Substitutions in a nanobody directed at a Streptomyces DUF6262 family protein

The target is a DUF6262 family protein from Streptomyces, possibly a single domain of it: MTSSSQRTAQALRARSQRTEAGLVRIKSVVDQLAKSGAPITVAAVARQADVSRTFLYEHAEARNLVAEAILRARGLRARTDQPSTTRWRRPGVNAHSTPRRP

The starting nanobody, numbered sequentially and not by an antibody scheme: QVQLQESGGGLVQAGGSLRLSCAASGSNFRFLIIGWYRQAPGKQRELLASIYGKTVMYYADSVKDRFTISRDNAKNTVYLQINSLKPEDTAVYYCNSYDVFSDDPDEQYWGQGTQVTVSS

Predicted structure:
């Protein structure tokens, strides 16, 4: 076993540990957001868990945590605020049909 | 912006099966949370099953032994296999999507629905 192989193995272990730490922070943040009723978005999770959007883009397990929290929060919002299970966006924001009415 | 097209509904006798399809376009399919809902006349819309990536996220207790959600990434399609159908399963079935990367937590898209009618 060469010194180069040992450094590669150590680097992989360090990266795995950072990934696991990021997942722990994400889990904590999504639980906090759900409990408070705050919106759960990738932007909010990345900021509060101190992880990059790229981390969320690259790690399916991280995305699964966020997706689970989004689904749970949508169920909670339906119980708490029945009219909001479907909502309209104002014109000029990301797209689904917004009725054009005063 | 996501476009969803449901298909596969129809008239079936009790005990029968159908496979419903939800074809998605206009967004990165792997980031979509896809859910199947149904709405019977005079009732509220009910979430039945949801999938994200390769992970099934939810089954309603009322259907978990009879319904199976799955996906085909090559076709950008999510399926709902509905077995052992009962007259009370009669409803319009809708698929719904939410992009995990959306900056608006309430942004979601619905298909037009497909009718399932179960005769006794």
């Amino acid at each position: 076993m060469t010194s180069s192989s040992q450094r590669t193995a150590q680097a992989l272990r360090a990266r795995s540990q950072r990934t696991e730490a990021g997942l722990v922070r994400i889990k904590s943040v999504v639980d906090q957001l759900a409990k408070s009723g705050a919106p759960i978005t990738v932007a909010a999770v990345a900021r509060q868990a101190d992880v990059s959007r790229t981390f969320l883009y690259e790690h399916a397990e991280a995305r699964n945590l966020v997706a689970e929290a989004i689904l749970r929060a949508r169920g909670l919002r339906a119980r708490t605020d029945q009219p909001s299970t479907t909502r309209w966006r104002r014109p000029g924001v990301n797209a689904h049909s917004t009725p054009r009415r005063p | 912006q996501v476009q969803l097209q449901e298909s596969g509904g129809g008239l079936v006798q009790a005990g029968g099966s159908l496979r419903l399809s939800c074809a998605a376009s206009g967004s990165n399919f792997r980031f979509l949370i896809i859910g199947w809902y149904r709405q019977a006349p005079g009732k509220q819309r009910e979430l039945l099953a949801s999938i994200y990536g390769k992970t099934v996220m939810y089954y309603a207790d009322s259907v978990k032994d009879r319904f199976t959600i799955s996906r085909d990434n090559a076709k950008n399609t999510v399926y709902l296999q509905i077995n052992s159908l009962k007259p009370e399963d009669t409803a319009v079935y809708y698929c719904n999507s939410y992009d995990v990367f959306s900056d608006d937590p309430d942004e979601q898209y619905w298909g037009q629905g497909t009718q399932v009618t179960v005769s006794s």

All structures and effects on binding described here come from computation, and none has been measured in an experiment.

Round 1. Changing the nanobody's Tyr52 to Trp, in CDR2, gives a design that ranks far worse than the start. The tyrosine lies against Arg63, Asn64 and Ala67 on a target helix and hydrogen bonds to Arg63. With tryptophan, no reliable pose emerges. The larger ring may not fit against the helix, though there are no new contacts to confirm this. The starting sequence remains the working design.

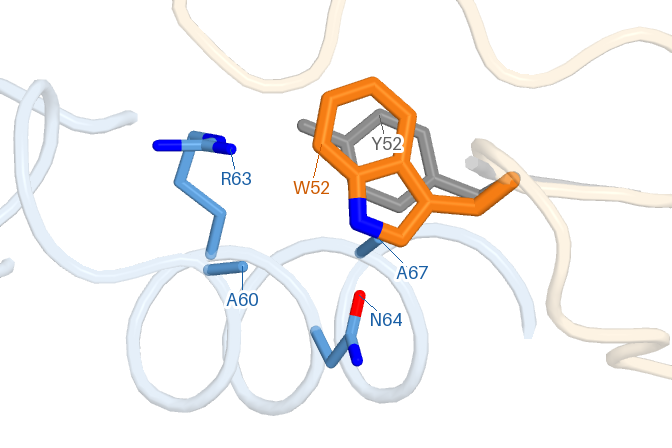
Tyr52 to Trp, laid onto the earlier pose, with the old side chain gray, the new one orange, and target Ala60, Arg63, Asn64 and Ala67 blue. Each close-up shows one of several predicted models, with close polar atoms joined by dashes; a bond that most other predictions lack is treated as absent in the text.

Round 2. Tyr98 to Ala, in CDR3, leaves the ranking about level and is not kept. Tyrosine rests on target Ile70 and Arg74, whereas alanine only grazes Arg74. The nanobody also shifts, and its Asp103 loses a salt bridge to target Arg53. Neither the ring nor that bridge seems essential here, although the contacts do not show why their loss costs so little.

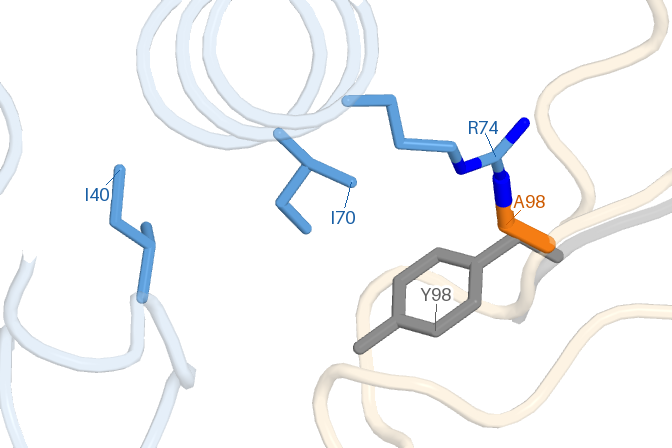
Tyr98 to Ala beside target Ile40, Ile70 and Arg74.

Round 3. With Thr55 to His in CDR2, the variant ranks alongside the working design. Both side chains merely brush target Asn64, which suggests a peripheral position with little to gain from a ring. The pose moves, taking nanobody Pro105 off target Thr41. Thr55 stays.

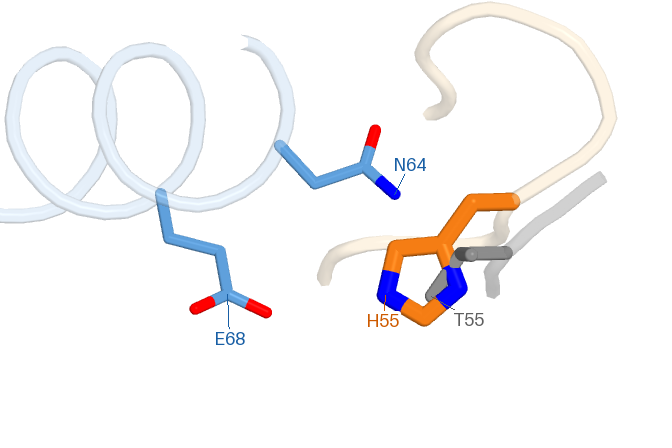
Thr55 to His near target Asn64 and Glu68.

Round 4. Tyr52 to Ile in CDR2 comes with Phe101 to Tyr and Tyr109 to Leu in CDR3, and the set heavily underperforms in silico. The variant cannot be placed with confidence, so only the old contacts offer clues. Tyr109 has no consistent partner, but Phe101 nestles among target Val42, Leu56, Tyr57 and Arg63. A hydroxyl could be unwelcome in that largely nonpolar site, and a branched isoleucine could be a poor substitute for the flat ring at 52. The effects cannot be separated.

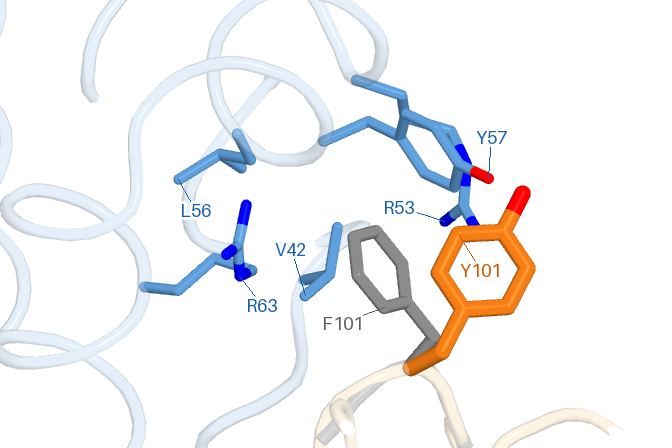
Phe101 to Tyr, laid onto the earlier pose, among target Val42, Arg53, Leu56, Tyr57 and Arg63.

Round 5. Tyr52 to Asp ranks far worse than the working design. An acid might be expected to pair with target Arg63, but no dependable pose is found. Aspartate lacks the broad face that tyrosine lays on target Arg63, Asn64 and Ala67, and its charge is costly to bury. Either could account for the drop.

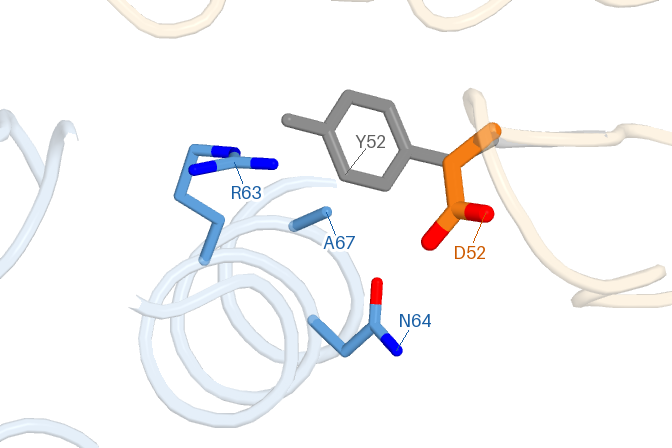
Tyr52 to Asp, superimposed on the earlier pose, with target Arg63, Asn64 and Ala67.

Round 6. Together, Arg30 to Met in CDR1, and Phe101 to Tyr and Glu107 to Ile in CDR3, underperform in silico by a wide margin. The pose is again too uncertain to read. In the working design, Arg30 hydrogen bonds to target Tyr57, while Glu107 hardly reaches target Ala95. Tyrosine at 101 is shared with round 4, which casts suspicion on it, but both times it has company.

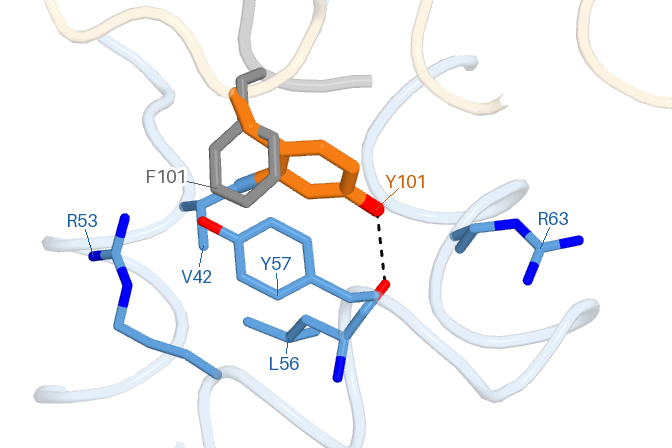
Phe101 to Tyr with target Val42, Arg53, Leu56, Tyr57 and Arg63.

Round 7. Tyr52 to Phe outperforms the working design in silico and is carried forward. The pose adjusts, and the ring still covers target Arg63, Asn64 and Ala67, now without the hydrogen bond to Arg63. A buried hydroxyl must give up its bonds to water, and this one may not have repaid that cost. Taken with the tryptophan, isoleucine and aspartate variants, the result suggests a preference for a flat, nonpolar ring of moderate size.

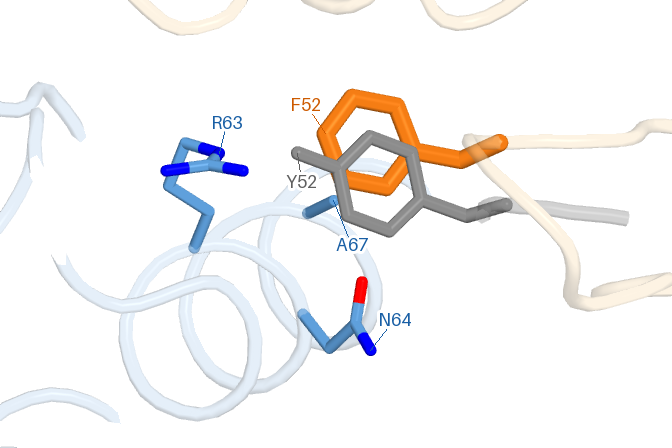
Tyr52 to Phe against target Arg63, Asn64 and Ala67.

Round 8. The CDR3 substitution Glu107 to Leu makes no appreciable difference to the ranking. Glutamate has only glancing contact with target Arg74, and leucine, in a shifted pose, leans on target His96. The charge appears dispensable and the new contact worth little, so the working design keeps Glu107.

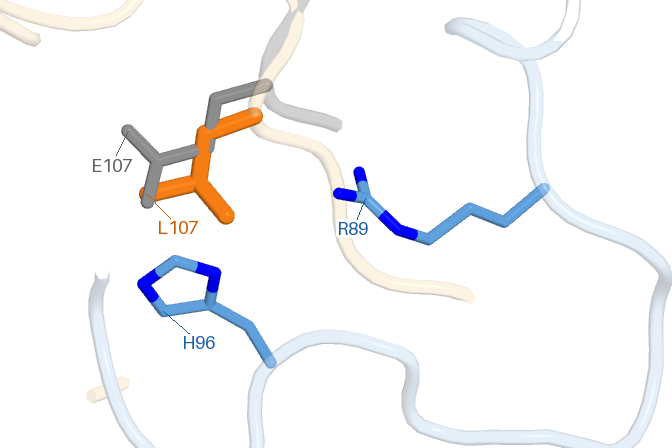
Glu107 to Leu near target Arg89 and His96.

Round 9. Pro105 to Tyr, also in CDR3, performs on a par with the working design. Proline sits on target loop residues Pro39 and Thr41, with a backbone hydrogen bond to target Arg74. Tyrosine preserves these as the pose moves, and also reaches target Ile40. This loop evidently leaves room for a larger side chain without rewarding it. Pro105 is retained.

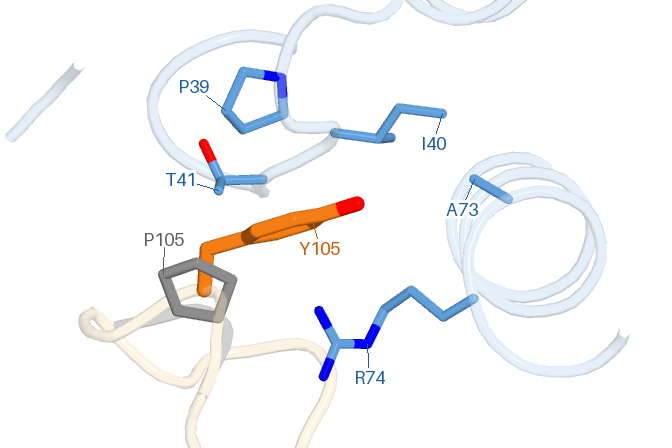
Pro105 to Tyr alongside target Pro39, Ile40, Thr41 and Arg74.

Round 10. Arg30 to Glu in CDR1 joins Tyr98 to His and Gln108 to Asn in CDR3. The combination ranks better and becomes the working design. Arg30 has no steady partner by this stage, whereas Glu30 forms a salt bridge with target Arg63. His98 maintains the packing on target Ile70 and Arg74 and adds a hydrogen bond to Arg74. Asn108 bonds to that same arginine, which glutamine only skims. As the pose shifts, nanobody Ile33 gains target Leu71, Val100 gains target Val66, and Met57 loses target Ala67. An acid and hydrogen bond acceptors plausibly suit these arginines, but no single substitution can be credited.

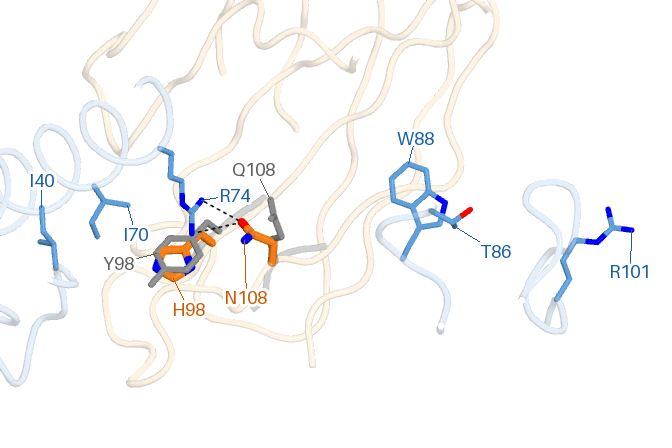
Gln108 to Asn and Tyr98 to His, with target residues including Ile70, Arg74, Thr86 and Trp88.

Round 11. After Lys54 to Glu in CDR2, the ranking is essentially unchanged. Neither residue engages the target consistently, so reversing a charge probably achieves little without a partner in reach. The pose shifts and nanobody Trp110 leaves target Trp88, at no evident cost. Lys54 stays.

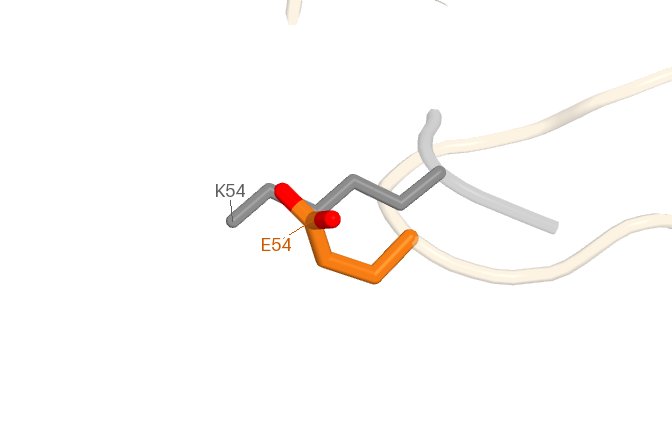
Lys54 to Glu, with no target residue close enough to draw.

Round 12. A variant carrying Phe31 to Leu and Ile33 to Val in CDR1, plus Ser50 to Thr in CDR2, ranks far worse. The nanobody adopts a different pose. Leu31 still meets target Tyr57 and Arg63, but Val33 gives up target Ala67 and Ile70, holding Leu71 and picking up Trp88. Ser50 rests on target Leu71, while Thr50 only brushes target Trp88. Each substitution looks conservative, yet together they seem to spoil the fit along the helix.

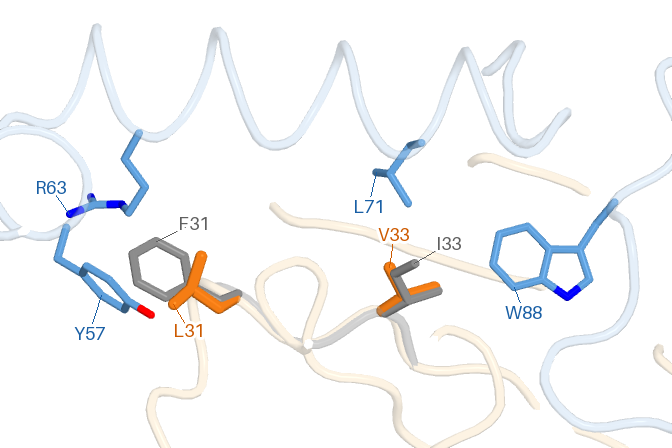
Ile33 to Val and Phe31 to Leu, with the old binder laid onto the new pose, near target Tyr57, Arg63, Leu71 and Trp88.

Round 13. Asn108 to Gln restores the starting residue at this CDR3 position and ranks about the same. The hydrogen bond to target Arg74 dwindles to a faint contact, and the shifted pose separates nanobody Trp110 from target Trp88. This suggests that the gain in round 10 owes more to Glu30, His98 or both. The working design keeps Asn108.

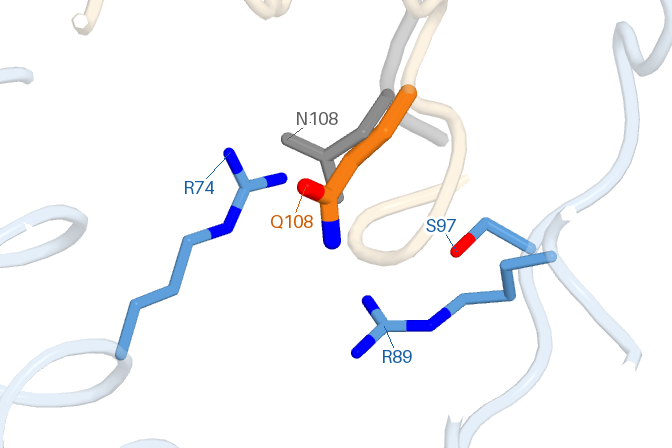
Asn108 to Gln near target Arg74, Arg89 and Ser97.

Round 14. With Met57 to Ile in CDR2, the variant outperforms the working design in silico and replaces it. Methionine stretches across target Asn64, Glu68 and Leu71, while isoleucine scarcely reaches Leu71. Its neighbours take over as the pose shifts: Val56 settles on target Asn64 and Glu68, and Tyr58 on target Leu71. The shorter, branched side chain may let this stretch of the nanobody sit more comfortably on the helix. The gain comes even though His98 loses its hydrogen bond to target Arg74 and Val100 leaves target Val66.

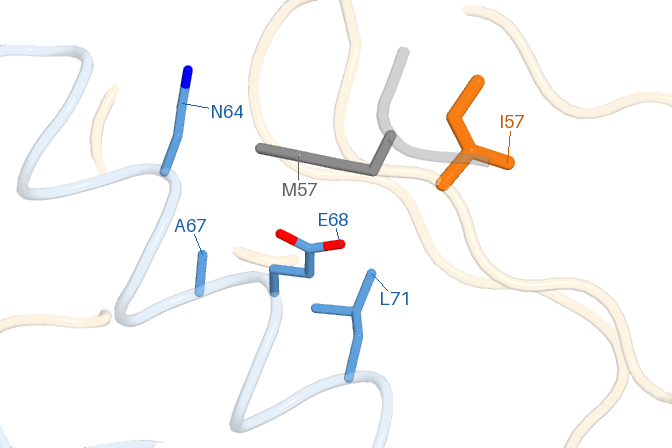
Met57 to Ile beside target Asn64, Ala67, Glu68 and Leu71.

Round 15. Phe101 to His, in CDR3, ranks worse. Phenylalanine contacts target Val42, Leu56, Tyr57 and Arg63, and its backbone hydrogen bonds to target Arg53. Histidine retains only Tyr57. In the shifted pose, nanobody Ile33 loses target Ala67, and Val56 trades target Asn64 for Leu71. As the substitution is made alone, it is direct evidence that Phe101 matters, probably because a smaller, polar ring fills this hydrophobic site poorly.

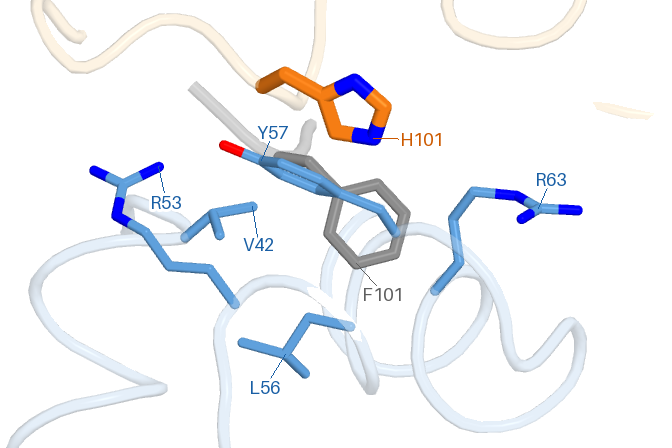
Phe101 to His among target Val42, Arg53, Leu56, Tyr57 and Arg63.

Round 16. Combining Val56 to Trp in CDR2 with Phe101 to Asn and Pro105 to Gln in CDR3 yields a design that greatly underperforms in silico. Trp56 keeps valine's partners, target Asn64 and Glu68, but Asn101 makes only marginal contact with target Val42 and Arg53. Gln105 holds target Pro39, loses Thr41 and gains a backbone hydrogen bond to Arg74. Elsewhere, nanobody Phe52 slips off target Arg63, and Asp103 bonds to the backbone of target Ala43. Vacating the hydrophobic site is a likely contributor, given round 15, though it is not isolated here.

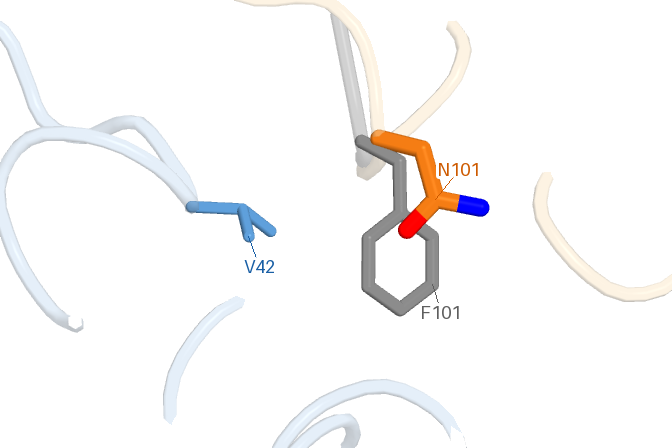
Phe101 to Asn near target Val42, with the old binder laid onto the new pose.

Round 17. Ile33 to Val, Ile51 to Gln and Phe101 to Pro, one in each CDR, together rank far worse. Val33 retains target Leu71 but loses Ala67 and Ile70, as in round 12. Either residue at 51 just grazes target Leu71. Pro101 keeps phenylalanine's packing partners but loses the backbone hydrogen bond to target Arg53. Nanobody Phe31 also leaves target Tyr57, and new contacts from Val100 to target Val66 and from the Ser102 backbone to target Val42 do not compensate. Proline may touch the same residues without filling the space, but any of the substitutions could contribute.

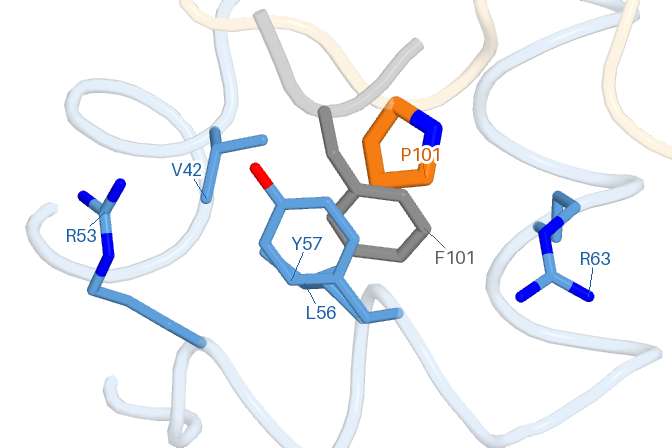
Phe101 to Pro surrounded by target Val42, Arg53, Leu56, Tyr57 and Arg63.

Round 18. Thr55 to Gln and Ile57 to Tyr in CDR2, with Pro105 to Gln in CDR3, underperform the working design in silico. Gln55 loses threonine's slight contact with target Asn64. Gln105 stays on target Pro39 and exchanges Thr41 for a hydrogen bond to the Ile40 backbone. Tyr57 lies on target Glu68 and Leu71, and His98 regains its bond to target Arg74, but the contacts that Val56 and Tyr58 acquire in round 14 disappear. A bulky residue at 57 may hold its neighbours off the helix, although the accompanying substitutions leave this uncertain.

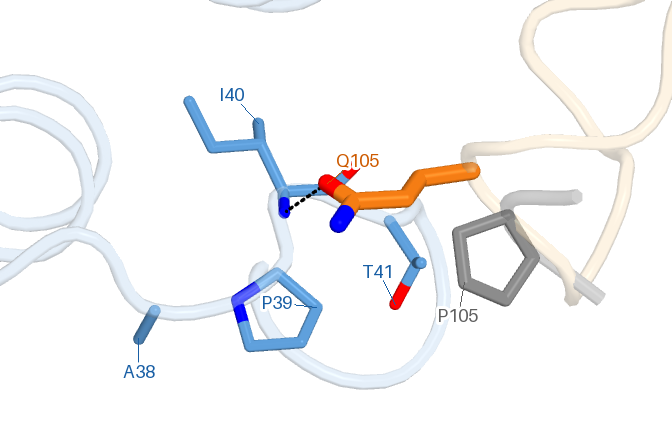
Pro105 to Gln beside target Ala38, Pro39, Ile40 and Thr41.

The best design overall is the working design from round 14, which carries Arg30 to Glu, Tyr52 to Phe, Met57 to Ile, Tyr98 to His and Gln108 to Asn. It ranks far better than the start, and its interface is predicted with confidence.

Its sequence is: QVQLQESGGGLVQAGGSLRLSCAASGSNFEFLIIGWYRQAPGKQRELLASIFGKTVIYYADSVKDRFTISRDNAKNTVYLQINSLKPEDTAVYYCNSHDVFSDDPDENYWGQGTQVTVSS

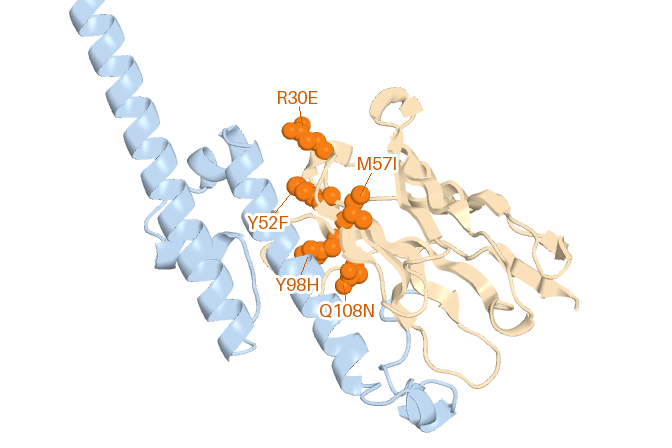
The whole final complex, with the target pale blue, the nanobody pale orange, and side chains that differ from the start as orange spheres.

Against this target, the predictions favor closely fitting nonpolar side chains along the helical face from Arg63 to Gly75 and in the site beside it. The clearest preferences are for two phenylalanines on the nanobody: Phe101 among target Val42, Leu56, Tyr57 and Arg63, and Phe52 across target Arg63, Asn64 and Ala67. Nanobody Ile33 spans target Ala67, Ile70 and Leu71, and Phe31 covers target Tyr57 and Arg63, though neither is tested alone. At 57, a compact isoleucine is favored, apparently because it lets Val56 and Tyr58 reach the helix.

Around this core, the favored design meets the target's arginines with acidic or polar groups: Glu30 at target Arg63, Asp103 at target Arg53, and His98 and Asn108 at target Arg74. Several such polar bonds can be lost with little effect on predicted binding, so they appear less critical than the packing. Nanobody positions 54, 55, 105 and 107 tolerate the single substitutions tried but gain nothing from them.

The predictions argue against a larger ring or an acid at nanobody position 52 and a smaller, polar residue at 101. With less certainty, since the evidence comes from combined substitutions, they also discourage tyrosine or proline at 101, valine at 33 and a bulky ring at 57.